# Tuning a helical minibinder against RaiA

Target, the ribosome-associated translation inhibitor RaiA from unclassified Candidatus Saccharibacteria: MVELNISGVHFELDEGIKGYVEKKIGVMDKYVPRNERGASRGEVVLSEEEGKSKNRYTCDVTLYMPHETITAQESTVSIYAAVDIVEEKLKTQLLKHKDKQQNDRQRRRSIRMLKQFRGRR

Starting binder, 63 residues: MSDEDRAFLRDLDRQLRRFARAMRDLRRNARNGGDADRDERRAIRAFRSFIRFRLEEFARRRA

Predicted starting complex, target first:
């Protein structure tokens, strides 16, 4: 689980919302190699903009991982939705990066294997 | 009733009131060209997910 520091700006934190953030954002380490999971950290800021009638809840997350820093932010109609959207954004970024690396390795291996066969059949 | 039970119910009441306000604001903003249908589905799904999490956590801690 990613070690999270959760804070609020004009937003009252309670045990419930903190636990929800841990559940949704804290599990991002499953998209990270096992040997790097204990080194991953995150900062989560939950905020509410006073006097605003639209999209007044913001979730801002920064994940510090060994090889990259990933950020995501969303302002929307509820704090729960903001957290869910940021979760999706973070997951998409992590999976896209991982898939590209795996595809590049597999392409290079496949090309090398085909060259070894060079009409040998 | 335990202090933990009272705190849980108090938090739940606060979250329900916040959610109800968000839904009212969302319906009002639909007149002004907001994407209310998608926003409403997203807000409801997220709130259901949060409530499910809270109920499961509460049941586990009563052990």

The site combined a helical surface of the target, including G16, Y20, Y80 and D84, with neighbouring loops and strands bearing D14, K54, R56, Y57 and V77. The binder laid two helices against it. All structures and binding effects described here were predicted by computer, and none was measured in a laboratory.

## Mutant 1

The binder's second helix received D to L at position 39 and A to S at position 46. D39 had grazed target V77, while A46 rested on target Y80 and A81. Given these replacements, the binder was predicted to bind far better, and this became the working design.

L39 packed against target K54 and V77, and S46 added a hydrogen bond to target D84. Salt bridges also formed from binder D35 and R42 to target K54 and E88, respectively. Nonpolar packing and polar pairing may both have helped.

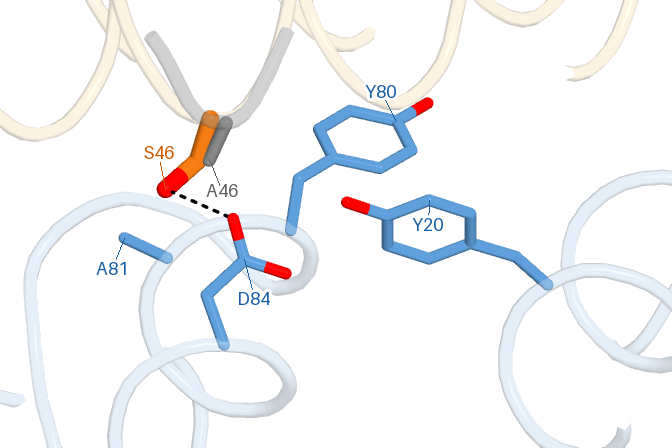
A to S at position 46, with the old side chain gray, the new one orange, and target Y20, Y80, A81 and D84 blue. In every panel, a dashed line is a polar contact in that particular model; only those that persist from model to model count as bonds in the text.

## Mutant 2

Consider R to L at position 18, where arginine had touched target F11 and hydrogen-bonded to the backbone of target E12. Predicted binding stayed about the same, and the mutant was not kept. Leucine only brushed target F11, Y57 and Y80, suggesting that the arginine's contacts had been dispensable.

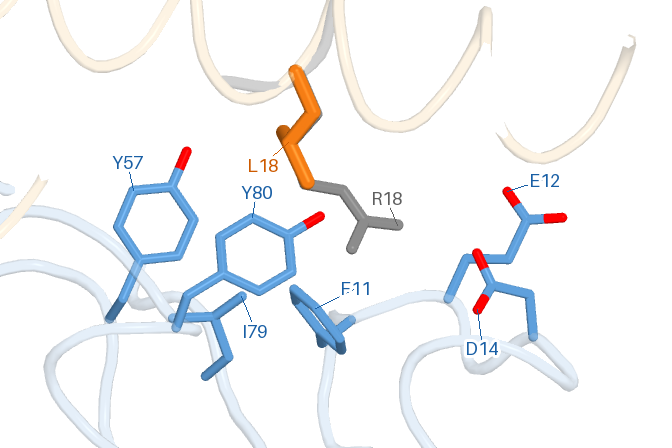
R to L at position 18, near target F11, E12, Y57 and Y80.

## Mutant 3

L to E at position 39 came with F to Y at position 50. L39 had lain against target K54 and V77, and F50 against target G16, Y20 and Y80. The prediction flagged a possible affinity loss, so the working design stood.

Y50 kept the same neighbours. E39 hydrogen-bonded to target T76 and still met V77, but the salt bridges to target K54 and E88 disappeared. A charge beside nonpolar valine may have been costly, though neither replacement was tested alone.

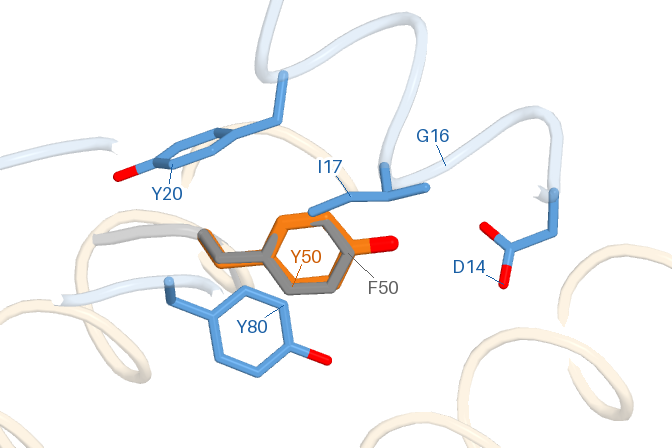
F to Y at position 50, near target G16, I17, Y20 and Y80.

## Mutant 4

F to Y at position 50 returned, now with A to D at position 22. F50 had covered target G16, Y20 and Y80, while A22 scarcely reached target Y57 and V77. With this pair, the binder was expected to bind far better, and both replacements entered the working design.

D22 formed a salt bridge with target R56, and both packed against and hydrogen-bonded to target Y57. The ring at position 50 kept its partners. Aspartate therefore seemed the likelier contributor, although its effect was not isolated.

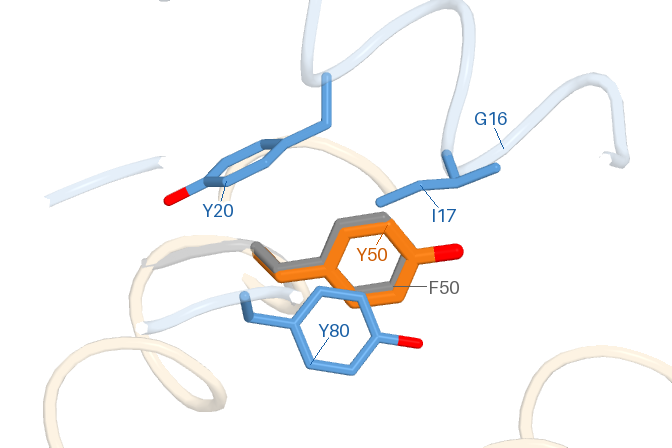
F to Y at position 50, beside target G16, I17, Y20 and Y80.

## Mutant 5

Take Y to L at position 50, which replaced the ring lying across target G16, Y20 and Y80. Modelled binding worsened, and tyrosine stayed. Leucine reached both target tyrosines but not G16, and binder D22 lost its salt bridge. A smaller, branched side chain probably covered this surface less well than a flat ring.

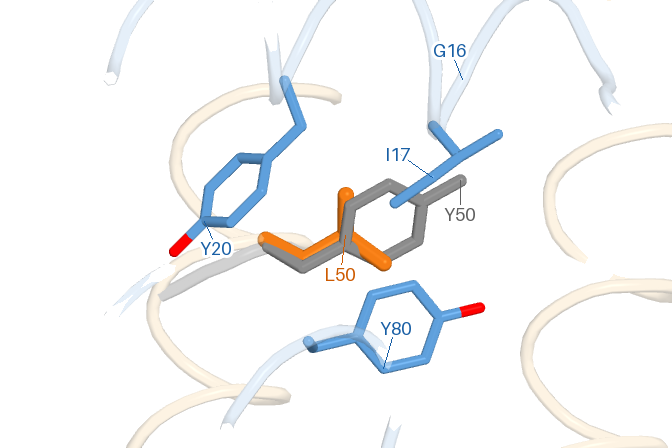
Y to L at position 50, with target G16, I17, Y20 and Y80.

## Mutant 6

N to D at position 29 altered a residue resting on target S53. It registered as probably neutral for computed affinity and was set aside. Aspartate kept the contact and added a hydrogen bond to that serine, perhaps merely exchanging one made with water.

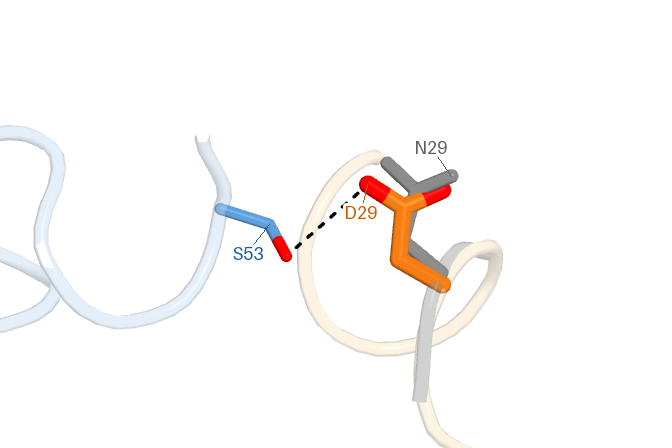
N to D at position 29, beside target S53.

## Mutant 7

This mutant combined D to V at position 22 with A to T at position 43. D22 had engaged target R56 and Y57, while A43 skimmed target V77, S78 and A81. Given both, the binder was predicted to bind worse, and neither was retained.

V22 leaned on target V77, and T43 made only glancing contacts. The salt bridges from binder positions 22 and 25 to target R56 both vanished, a plausible cause, though threonine may have contributed.

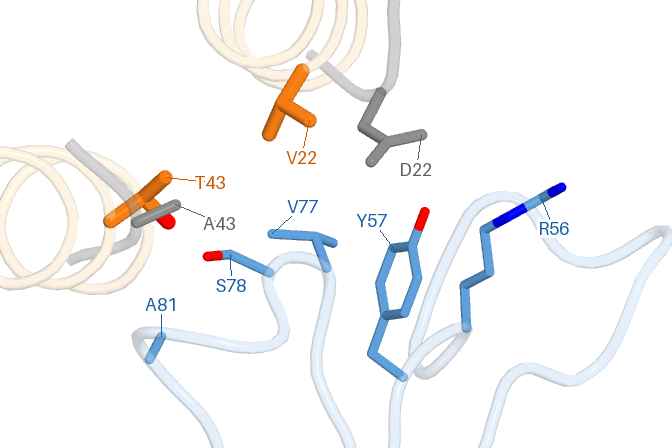
D to V at position 22 and A to T at position 43, near target R56, Y57, V77 and S78.

## Mutant 8

Consider D to E at position 25, which lengthened an acid paired with target R56. Predicted binding was essentially unchanged, and the working design stood. Glutamate lost the salt bridge and only grazed target S53, so this particular bridge appeared to matter little.

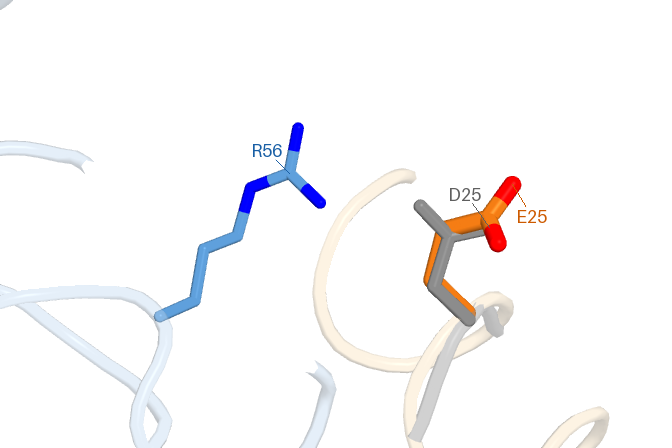
D to E at position 25, beside target R56.

## Mutant 9

L to K at position 39 accompanied Y to D at position 50. Leucine had contacted target K54 and V77, and tyrosine target G16, Y20 and Y80. The calculation flagged a large possible affinity loss, and the mutant was dropped.

The binder could not be placed reliably, leaving no new contacts to interpret. Lysine near positive target K54 and aspartate against an aromatic surface could each have been unfavorable.

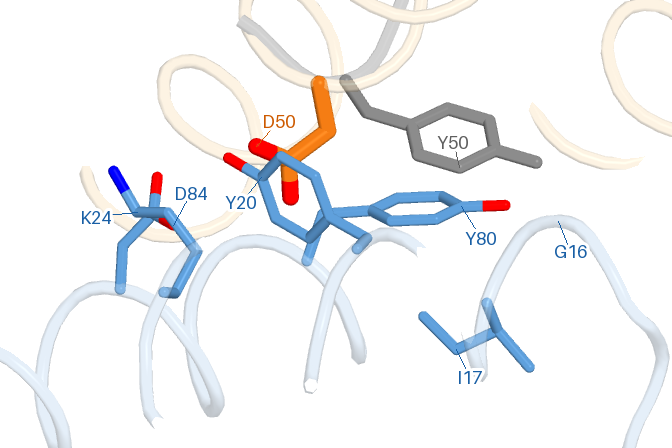
Y to D at position 50, overlaid on the working design's pose, near target G16, Y20, Y80 and D84.

## Mutant 10

Next came L to V at position 26 and D to E at position 35. L26 had touched target V77, and D35 had paired with target K54. With both replacements, the binder was expected to bind much as before, and they were not adopted.

Each new residue preserved its predecessor's chemistry and contact. Packing of binder M23 on target V77 and binder L39 on target K54 lapsed without evident cost.

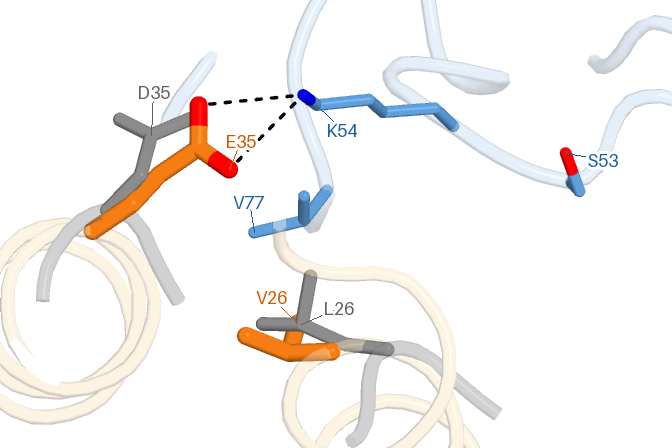
L to V at position 26 and D to E at position 35, with target S53, K54 and V77.

## Mutant 11

Take D to T at position 22 together with F to Q at position 47. D22 had held target R56 and Y57, and F47 had rested on target Y80. The pair weakened modelled binding and was discarded.

T22 instead met target V77 and hydrogen-bonded to its backbone. Q47 still touched target Y80, but binder Q15 lost its hydrogen bonds. Removing the acid, the aromatic ring or both could have been responsible.

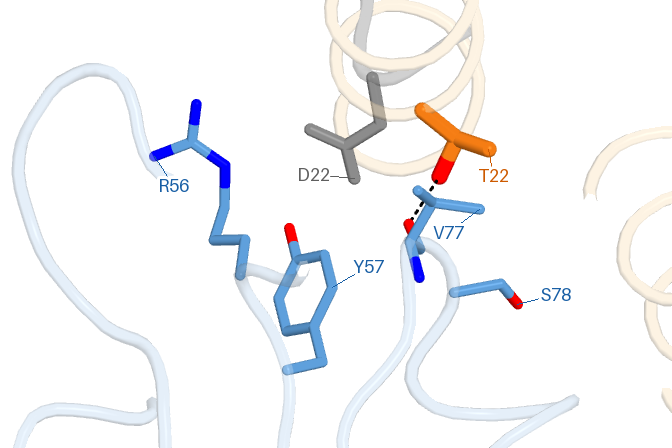
D to T at position 22, near target R56, Y57, V77 and S78.

## Mutant 12

Y to I at position 50 exchanged the ring on target G16, Y20 and Y80 for a branched side chain. The prediction signalled a possible drop in affinity, so tyrosine remained.

Isoleucine contacted target I17, Y20 and Y80. As with leucine, the contact with target G16 and the salt bridge of binder D22 were lost, suggesting that this position needed a ring's shape as well as nonpolar character.

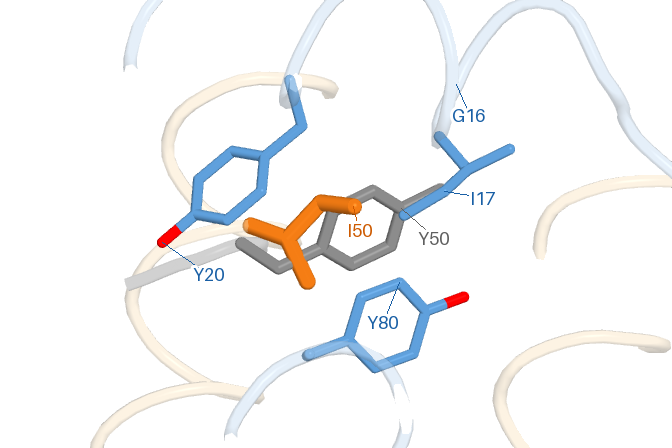
Y to I at position 50, with target G16, I17, Y20 and Y80.

## Mutant 13

Q to E at position 15 was paired with D to H at position 35. Q15 had hydrogen-bonded to target D14 and Y80, and D35 had bridged to target K54. So altered, the binder was predicted to bind about equally well, and the working design stood.

E15 put negative charge near target D14, while H35 lay against target K54. Binder R18 gained a hydrogen bond to target Y57, but the contacts did not clearly explain the tolerance.

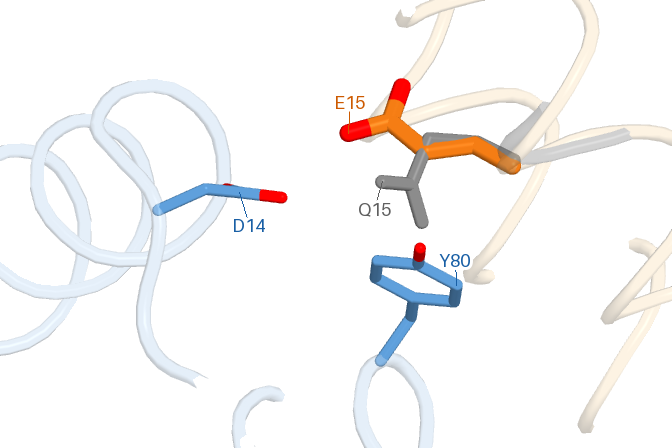
Q to E at position 15, beside target D14 and Y80.

## Mutant 14

Consider L to E at position 39 with Y to F at position 50. The old residues had touched target K54 and V77, and target G16, Y20 and Y80, respectively. Computed binding worsened, and neither replacement was kept.

F50 preserved the ring contacts, whereas E39 only brushed target N55 and V77, and binder D35 lost its salt bridge. Glutamate had now accompanied a decline with either ring, making it the likelier cause.

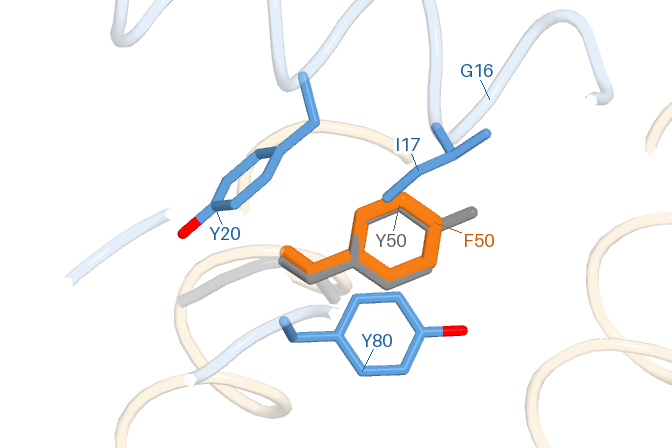
Y to F at position 50, near target G16, I17, Y20 and Y80.

## Mutant 15

This mutant carried M to L at position 23 and A to L at position 43. M23 had rested on target V77, while A43 hardly reached target V77, S78 and A81. The model flagged a possible affinity loss, and the pair was set aside.

L23 had no consistent partner, and L43 pressed against target V77 and S78. Binder D22 lost its salt bridge, perhaps because the added bulk shifted the helices, although either replacement could have been responsible.

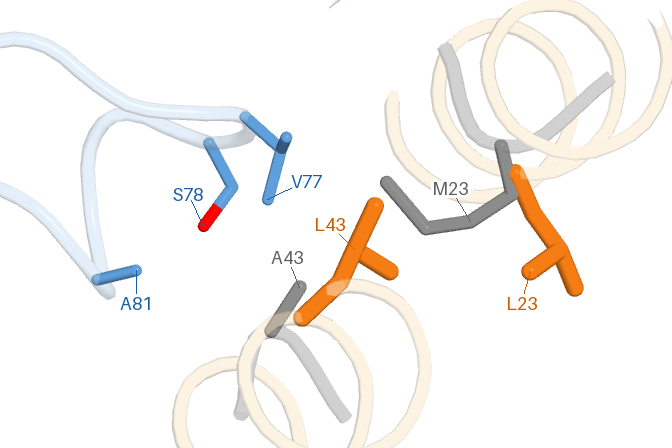
M to L at position 23 and A to L at position 43, with target V77, S78 and A81.

## Mutant 16

Q to K at position 15 replaced the glutamine hydrogen-bonded to target D14 and Y80. Given lysine, the binder was predicted to bind better, and this became the working design. K15 traded those bonds for a salt bridge with target D14. Charge pairing probably supplied the gain, even though glutamate here had shown no net penalty in mutant 13.

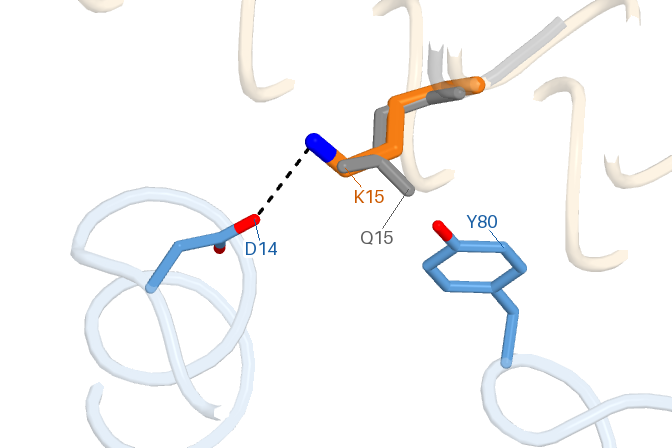
Q to K at position 15, beside target D14 and Y80.

## Mutant 17

Take L to K at position 26, where leucine had sat against target V77. Predicted binding weakened, and leucine stayed.

Lysine still touched that valine, while binder L39 lost contact with target K54, a loss tolerated in mutant 10. More plausibly, a positive charge suited this nonpolar spot near target K54 less well than leucine or valine did.

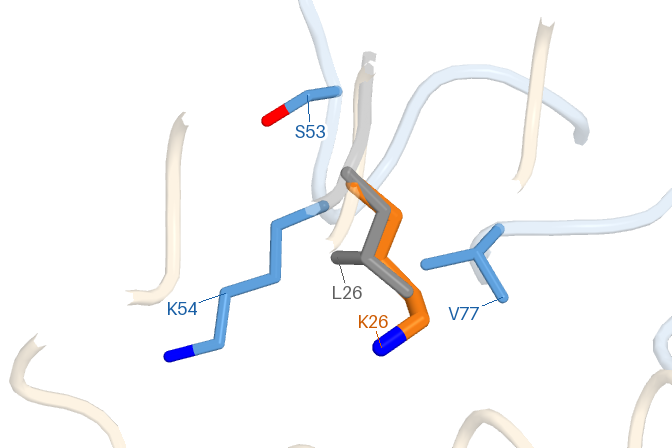
L to K at position 26, near target S53, K54 and V77.

## The final design and what the target favored

The best design was mutant 16: MSDEDRAFLRDLDRKLRRFARDMRDLRRNARNGGDADRLERRAIRSFRSYIRFRLEEFARRRA

It carried K15, D22, L39, S46 and Y50 as replacements and was predicted to bind far better than the start, with a confidently modelled interface.

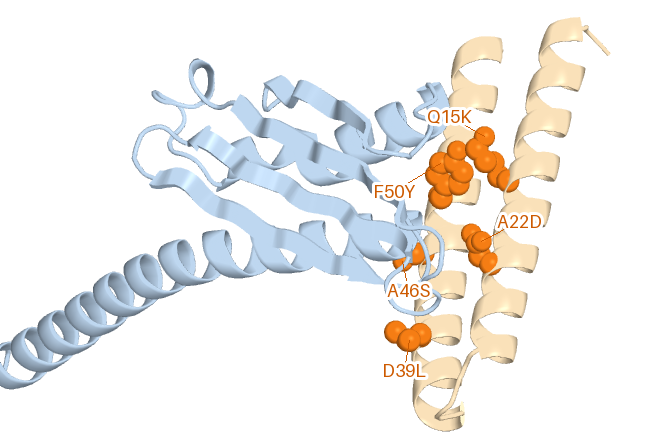
The final complex, with the target pale blue, the binder pale orange, and side chains differing from the start as orange spheres.

The predictions favored an aromatic ring at binder position 50 across target G16, Y20 and Y80, and nonpolar side chains at positions 26 and 39 around target V77. Around this packing they favored matched polar partners: lysine at 15 for target D14, aspartate at 22 for target R56 and Y57, and serine at 46 for target D84. Only the lysine's gain was isolated, since the other retained replacements arrived in pairs.

Binder positions 18, 25, 29 and 35 tolerated the replacements tried. The predictions disfavored leucine or isoleucine at 50 and lysine at 26. Paired replacements also argued, less directly, against charge at 39 or 50, removing the acid at 22, and enlarging the alanine at 43.